# An antibody Fv against a helix-turn-helix regulator

The target is a helix-turn-helix transcriptional regulator from Limosilactobacillus fermentum, or possibly one domain of it.

Target sequence: MKFPQVGLFIRAQRRQRGWTQQELANRAGVTQPMVARIENGDNTRLTTLSRIAAAFDKKINITFTDTDPGGPS

The binder is an antibody Fv with a heavy chain (HC) and a light chain (LC). Numbering is sequential along each chain and follows no antibody scheme.

Starting design: VH: QVQLVQSGAEVKKPGASVKVSCKASGYTFIYYGINWVRQATGQGLEWMGGMFPETGRTGYAQKFQGRVTMTTNTAISTAYMELSSLRSEDTAVYYCVRGYGAPEGPPRWILDAPWGQGTLVTVSS VL: QSVLTQPPSASGTPGQRVTISCSGSSSNIGGNTVSWYQQLPGTAPKLLIYSNNLRSSGVPDRFSGSKSGTSASLAIGGLQSEDEADYYCAAVDDSLGGAPVFGGGTRLTVL

This is the structural model for those sequences.
Amino acid sequence: MKFPQVGLFIRAQRRQRGWTQQELANRAGVTQPMVARIENGDNTRLTTLSRIAAAFDKKINITFTDTDPGGPS
Amino acid sequence: QVQLVQSGAEVKKPGASVKVSCKASGYTFIYYGINWVRQATGQGLEWMGGMFPETGRTGYAQKFQGRVTMTTNTAISTAYMELSSLRSEDTAVYYCVRGYGAPEGPPRWILDAPWGQGTLVTVSS
Amino acid sequence: QSVLTQPPSASGTPGQRVTISCSGSSSNIGGNTVSWYQQLPGTAPKLLIYSNNLRSSGVPDRFSGSKSGTSASLAIGGLQSEDEADYYCAAVDDSLGGAPVFGGGTRLTVL
Repeated sequence: MKFPQVGLFIRAQRRQRGWTQQELANRAGVTQPMVARIENGDNTRLTTLSRIAAAFDKKINITFTDTDPGGPS
Repeated sequence: QVQLVQSGAEVKKPGASVKVSCKASGYTFIYYGINWVRQATGQGLEWMGGMFPETGRTGYAQKFQGRVTMTTNTAISTAYMELSSLRSEDTAVYYCVRGYGAPEGPPRWILDAPWGQGTLVTVSS
Repeated sequence: QSVLTQPPSASGTPGQRVTISCSGSSSNIGGNTVSWYQQLPGTAPKLLIYSNNLRSSGVPDRFSGSKSGTSASLAIGGLQSEDEADYYCAAVDDSLGGAPVFGGGTRLTVL
């Protein structure tokens, strides 16, 4: 399962700071290949996302929303 | 606000031990390394060692291997540095410093911010 | 002896640009990023520059860093009297188990 929106957001936050993938990896306590996979939309653990968010001085917030009750199919 | 607040100044005799505390606030303590750097009066900065609280991994500078112990109490977000067999040459200001790097694999002890306010340890007879 | 080499002093007048050099080796600056710290008298060091050329939060843009080969440089433009301090470069050294190493410090005097 892919998470492309999360990956793109992380890449954007990293690039905004001028960081290489290795710099983000160092700050998040993960490997550079792990950062690369996450930015490409690969699955990861919530604890890893929390470490990445902390490196950006952010917290993650997860919300479940109701599914649409029945649009046309 | 991200802060490191250290314990107060200490006066010790040669041969004694000192344990300096460093309380962290304003960030997730276990996601970052804690490092200890000292500075004798009028001298430069000297890294003593570091610790990653999540894994308990430590690394000590060769000069201090065998005399220094770094520990944490994660429940209260506090790091400790204990230096034994004190000599007059250990008189210095001791700083804790937040850092990061790889907690596993080849170690990398990257210093960042903040630094604690410093703890003066005076060793005299 | 510090692992990284800095000039022991530097000086300038208000409004001038001053540079502080930092010389290392392939095991430290050559393969790893450089940080710069400012230490005002009687205070803890403060991070100015990380990752070679990125300013820490709240650091004015008149502070800039660069790295070339095994050397790094801190530049301070528009020099002000409050810039009078000791400045240290730092980098991880791969030959020392990934330990950080420091320059000996440069005392900047604002004339």

The site on the target includes the helical residues Arg17, Glu23, Asn26, Arg27, Ser50, Arg51 and Ala54, and the loop residues Gly18, Trp19, Gly29, Asp57 and Lys59. Throughout, binder residues carry HC or LC, and those without a prefix belong to the target.

Every structure and outcome here is a computer prediction, with no laboratory measurement behind it. Each mutant is built on the running best and compared with it. At first that is the starting design, which the prediction cannot place reliably on the target.

## The HC loops and the neighbouring LC

HC E54Q replaces an acid in CDR-H2 with its neutral amide. Without a reliable pose, HC Glu54 has no assignable partner. The sequence containing this substitution is predicted to bind more loosely, and it also lacks a dependable pose. The lost negative charge may matter at a site with several arginines, but no contact shows this.

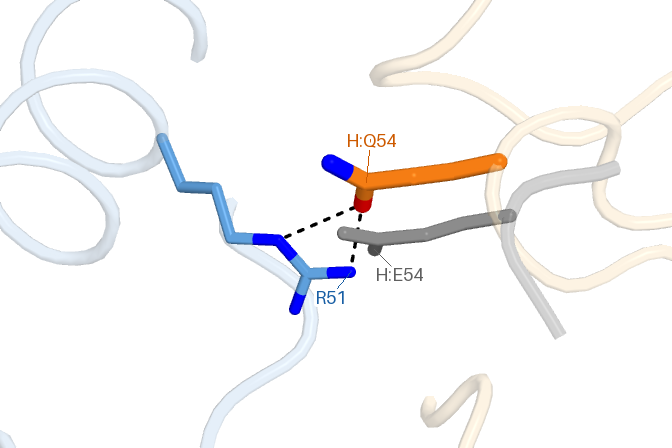
HC E54Q near target Arg51, with the old side chain in gray, the new one in orange and target residues in blue. Each close-up shows one of several predicted models, with close polar atoms joined by dashes; the text follows the consensus of the predictions, so the two can differ.

HC Y31G + LC L54I removes an aromatic side chain from CDR-H1 and moves the branch point of an aliphatic one in CDR-L2. Neither original residue has established contacts. The computed verdict is a loss. The placement stays uncertain, and the effects of the two substitutions cannot be separated.

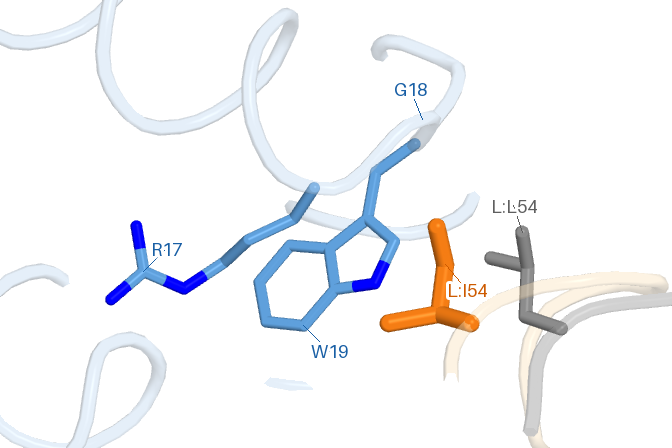
LC L54I beside target Arg17, Gly18 and Trp19.

HC Y100R + G101N changes adjacent CDR-H3 residues, both without known partners at this stage. This variant probably binds worse, according to the prediction. It trades a ring for a positive charge and restricts a flexible backbone position. Either could be costly, but there is no trustworthy pose to tell us.

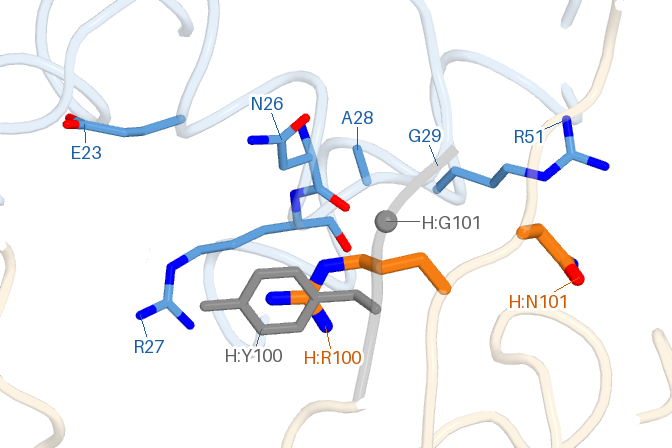
HC Y100R + G101N with target Glu23, Asn26, Arg27, Gly29 and Arg51.

LC Y50L alters a framework tyrosine next to CDR-L2, whose contacts are likewise undefined. In silico, it looks like a downgrade. Leucine offers neither a ring nor a hydroxyl, so one of these may be useful here, although the complex remains too uncertain to say. The starting design is still the running best.

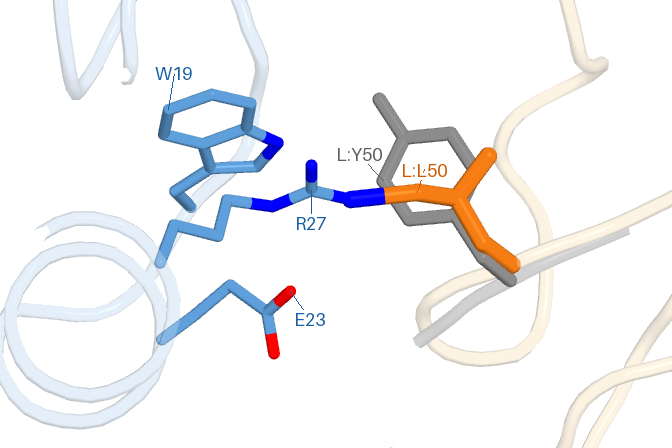
LC Y50L near target Trp19, Glu23 and Arg27.

## CDR-H1 and the flanks of CDR-H3

HC Y31T swaps the CDR-H1 tyrosine, which has no assigned contacts, for a small polar residue. Predicted binding weakens relative to the running best, and no reliable pose appears. Both threonine and glycine at HC position 31 have now featured in poorer mutants, suggesting that a small side chain is not enough.

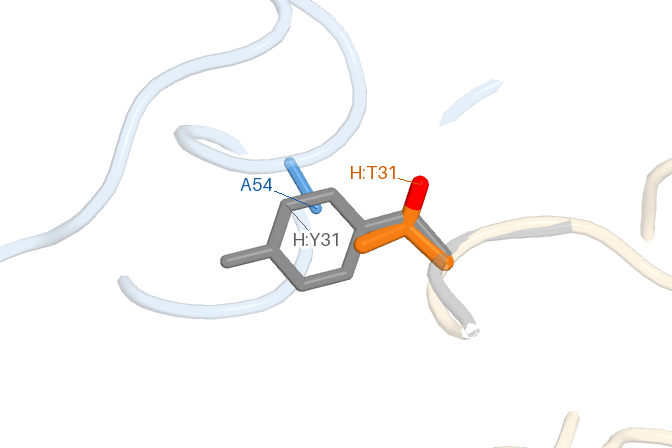
HC Y31T near target Ala54, with the old binder laid onto the new pose.

HC Y31F + Y32H removes the hydroxyl from one tyrosine and turns its neighbour into histidine. Again, the old residues have no defined partners. Compared with the running best, the pair is predicted to enhance affinity, and both substitutions are carried forward.

The Fv now has a credible pose. HC Phe31 lies against Ser50, Arg51 and Ala54, while HC His32 touches Ala54 and hydrogen-bonds to its backbone. Alanine's short side chain plausibly leaves room for a nonpolar ring to settle on the helix and for a polar neighbour to reach the main chain. Neither substitution can be credited alone.

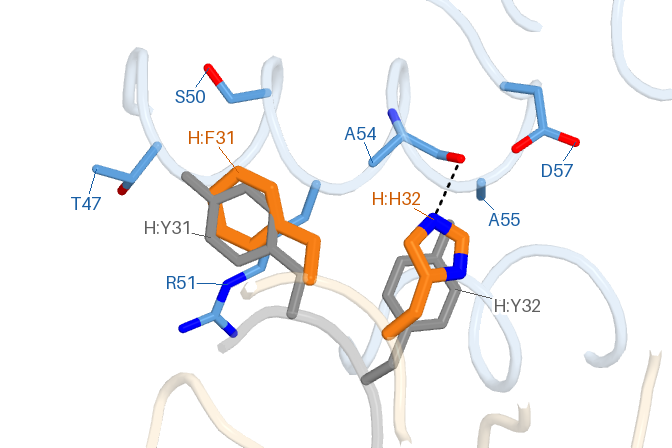
HC Y31F + Y32H with target Ser50, Arg51, Ala54 and Asp57.

HC R98V + R108K changes two CDR-H3 arginines. HC Arg98 forms a salt bridge with Asp57, whereas HC Arg108 has no stable contact with the target. This mutant is predicted to bind far more loosely, and the pose becomes unreliable. Valine cannot pair with an aspartate, so the lost bridge is the likelier cause, though the conservative change to lysine may contribute.

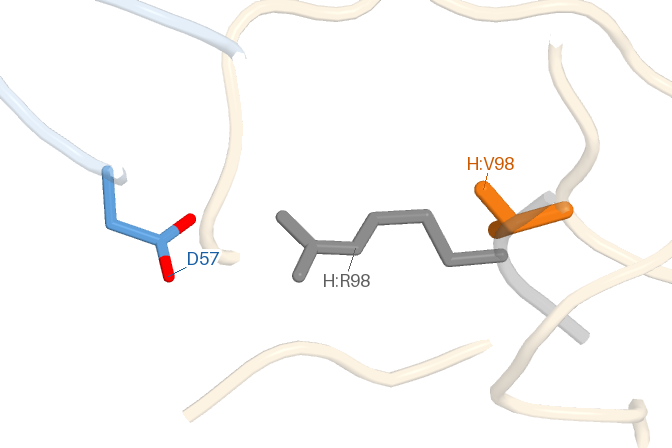
HC R98V beside target Asp57.

HC F31L + H32Q revisits the CDR-H1 pair, where phenylalanine covers Ser50, Arg51 and Ala54 and histidine both touches and hydrogen-bonds to Ala54. The computed verdict is roughly neutral, so the running best stays.

HC Leu31 still rests on Ser50 and Ala54 but no longer on Arg51. HC Gln32 keeps the backbone hydrogen bond without the packing. The patch seems to accept a sizeable hydrophobe next to a hydrogen-bonding residue, whether or not they have rings.

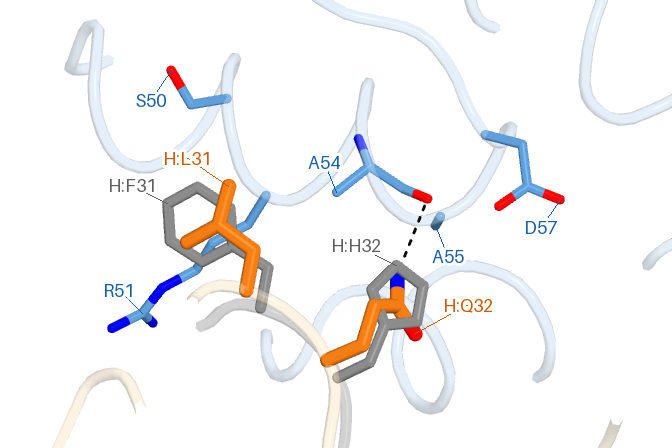
HC F31L + H32Q with target Ser50, Arg51 and Ala54.

## CDR-H2 and the middle of CDR-H3

HC T55N + P107L changes one residue in CDR-H2 and one in CDR-H3, neither in steady contact with the target. The variant is predicted to bind far better and becomes the running best.

The new residues make no lasting contact either, and the differences appear elsewhere in CDR-H3. HC Tyr100 gains packing on Glu23, HC Gly101 forms a main-chain hydrogen bond with the backbone of Arg27, and HC Glu104 makes a salt bridge with Arg51. Meanwhile, HC Pro103 eases away from Gly29. Removing a proline may let the loop adopt a better-fitting shape, but the CDR-H2 substitution could also play a part.

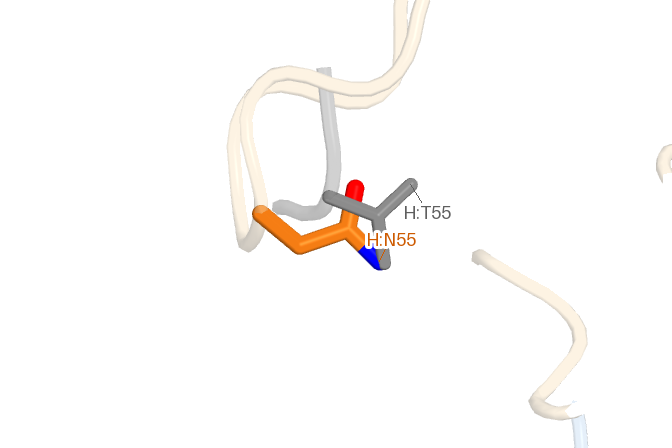
HC T55N, with no target residue close enough to be drawn.

HC P103K replaces another proline in this loop, one that only grazes Gly29. In silico, this looks like a large downgrade.

HC Lys103 puts its positive charge close to Arg51. LC Tyr50 picks up packing on Arg27, but the three contacts just gained by HC Tyr100, HC Gly101 and HC Glu104 all disappear. Charge repulsion, the loss of proline's backbone constraint, or both probably disturb the loop. A residue with little contact of its own can thus influence many of its neighbours.

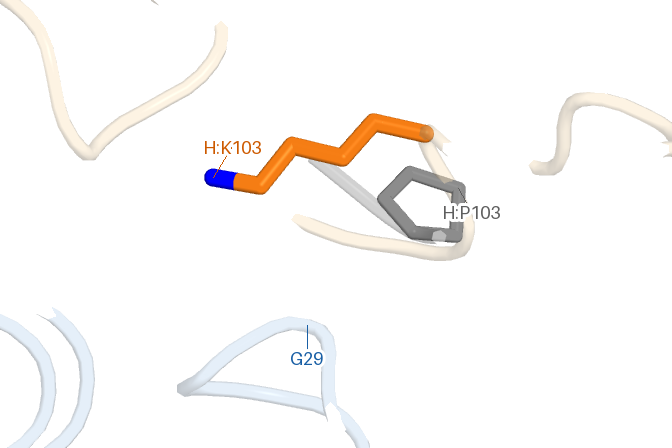
HC P103K beside target Gly29.

HC P106R also exchanges a CDR-H3 proline for a basic residue, and HC Pro106 has no persistent target contact. Predicted binding improves relative to the running best, and the substitution is kept.

HC Arg106 has no steady partner on the target either, so the contacts do not explain the gain. An effect on loop shape is possible. The contrast with HC position 103 suggests that the cost of trading proline for a positive charge depends on where in the loop it happens.

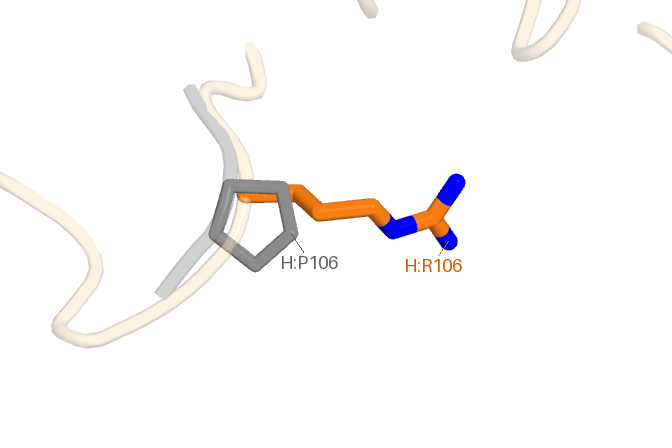
HC P106R, with no target residue near enough to be shown.

## Around target Trp19, Glu23 and Arg27

HC D112L + LC Y50R changes two residues with polar contacts. HC Asp112, in CDR-H3, forms a salt bridge with Arg27, and LC Tyr50 hydrogen-bonds to Trp19. Together, the substitutions are predicted to reduce affinity sharply, and the Fv loses its defined placement.

Leucine removes the countercharge for Arg27, while arginine brings another positive charge into the same neighbourhood. The result fits the earlier loss with LC Y50L in suggesting that tyrosine suits that position, but the damage here cannot be apportioned.

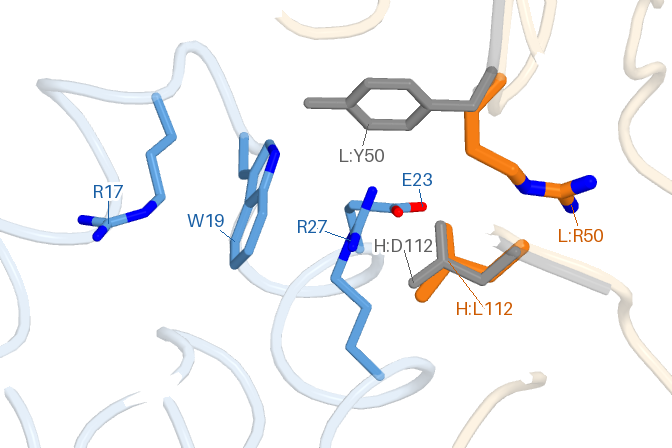
HC D112L + LC Y50R with target Arg17, Trp19, Glu23 and Arg27.

HC T28I + G101D alters a CDR-H1 threonine that brushes Lys59 and the glycine whose backbone bonds to that of Arg27. The sequence containing both is predicted to bind far more loosely, with no dependable pose.

An aspartate might seem a good match for a nearby arginine, but this contact runs between main chains, and a side chain may obstruct so close an approach. Asparagine here also appeared in a poorer mutant. Glycine is therefore probably preferred, although neither replacement is tested alone.

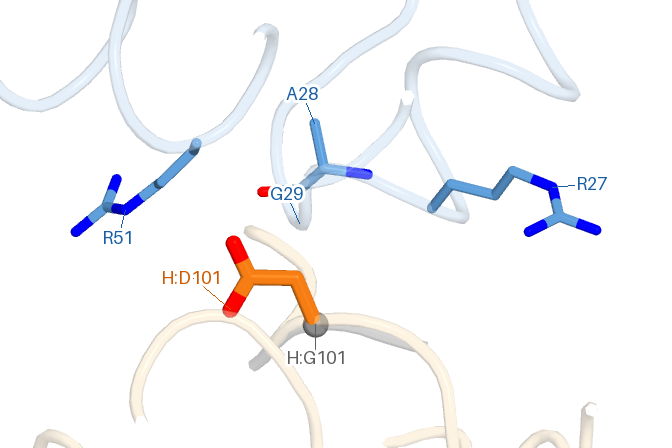
HC G101D near target Arg27, Ala28, Gly29 and Arg51, with the variant laid onto the earlier design's pose.

LC L54I now appears on its own, in a design where LC Leu54 lightly touches Arg17, Gly18 and Trp19. The computed verdict is about neutral, and the substitution is not kept. Isoleucine makes the same glancing contacts, so this edge of the interface seems indifferent to where the side chain branches.

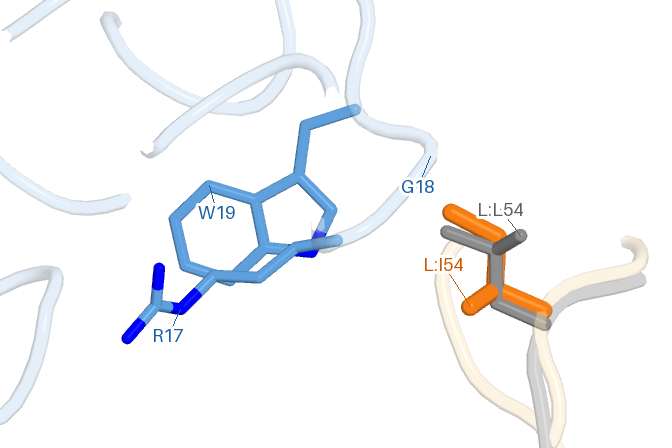
LC L54I next to target Arg17, Gly18 and Trp19.

HC Y100W + LC L54F enlarges two side chains. HC Tyr100 hydrogen-bonds to Glu23 and Arg27 and packs against both of them and Asn26, while LC Leu54 only skims Arg17 through Trp19. The variant is predicted to bind far worse.

HC Trp100 still lies on Asn26 and Arg27, but both hydrogen bonds and the Glu23 packing are gone. LC Phe54 settles against Gly18. The missing hydroxyl, which can both donate and accept hydrogen bonds, is the likeliest explanation, though the LC substitution may share the cost.

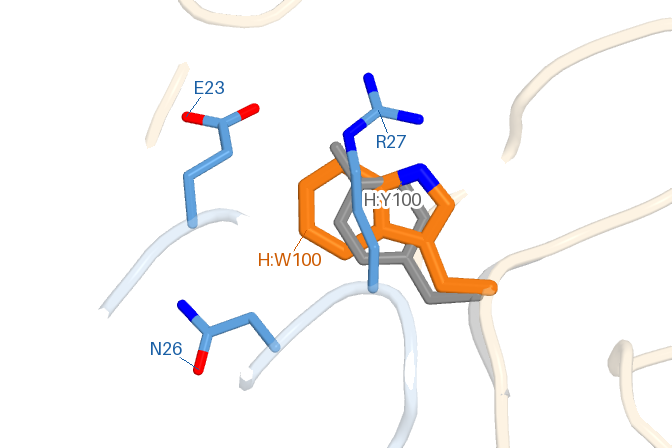
HC Y100W with target Glu23, Asn26 and Arg27.

HC T28G + Y100D shrinks both the threonine at the fringe of Lys59 and the tyrosine that engages Glu23, Asn26 and Arg27. In silico, this is a large downgrade, and no reliable pose remains.

Aspartate lacks the ring's reach and surface and would bring a negative charge towards Glu23. Arginine, tryptophan and aspartate at HC position 100 all occur in poorer mutants. This points to a need for ring and hydroxyl together, with the caution that each came with a second substitution.

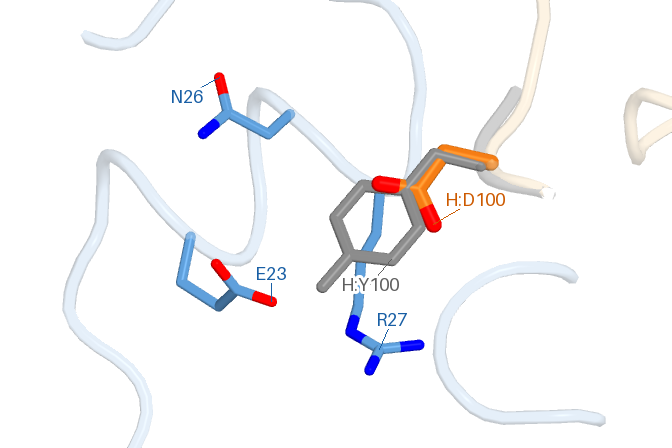
HC Y100D near target Glu23, Asn26 and Arg27, with the variant laid onto the earlier design's pose.

## The whole interface

The best design overall carries HC Y31F + Y32H + T55N + P106R + P107L and an unchanged LC. It is predicted to bind far better than the starting design, with a confidently modelled interface.

Final design: VH: QVQLVQSGAEVKKPGASVKVSCKASGYTFIFHGINWVRQATGQGLEWMGGMFPENGRTGYAQKFQGRVTMTTNTAISTAYMELSSLRSEDTAVYYCVRGYGAPEGRLRWILDAPWGQGTLVTVSS VL: QSVLTQPPSASGTPGQRVTISCSGSSSNIGGNTVSWYQQLPGTAPKLLIYSNNLRSSGVPDRFSGSKSGTSASLAIGGLQSEDEADYYCAAVDDSLGGAPVFGGGTRLTVL

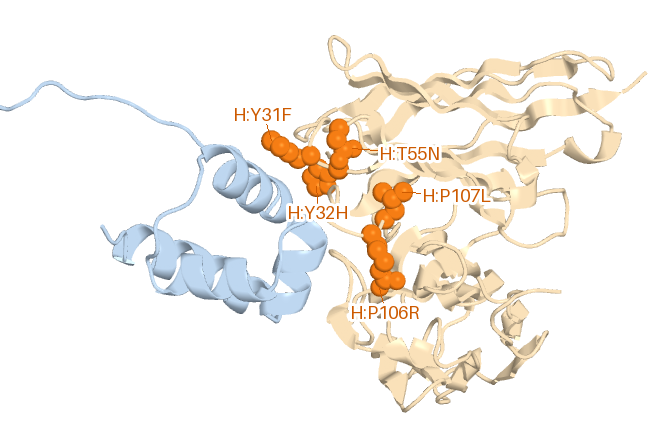
The whole final complex, with the target in pale blue, the binder in pale orange and the side chains that differ from the start as orange spheres.

On the target helix bearing Ser50, Arg51 and Ala54, the predictions favor a substantial hydrophobe at HC position 31 beside a residue at HC position 32 that can hydrogen-bond to the backbone. Phenylalanine with histidine and leucine with glutamine serve about equally. Nearby charges are met by their opposites: HC Glu54 and HC Glu104 pair with Arg51, and HC Arg98 pairs with Asp57.

Around Glu23, Asn26 and Arg27, the predictions favor tyrosine at HC position 100, glycine at HC position 101 and an acid at HC position 112. HC Ile110 adds packing on Asn26, LC Tyr50 hydrogen-bonds to Trp19, and LC Ser51 hydrogen-bonds to Glu23. Away from steady contact, the favored design has asparagine at HC position 55 and arginine and leucine at HC positions 106 and 107, perhaps for their effects on loop shape.

The predictions argue against removing the salt-bridge partners, shrinking HC position 31, replacing HC Tyr100 or LC Tyr50, adding a side chain at HC position 101, or exchanging HC Pro103 for a positive charge close to Arg51.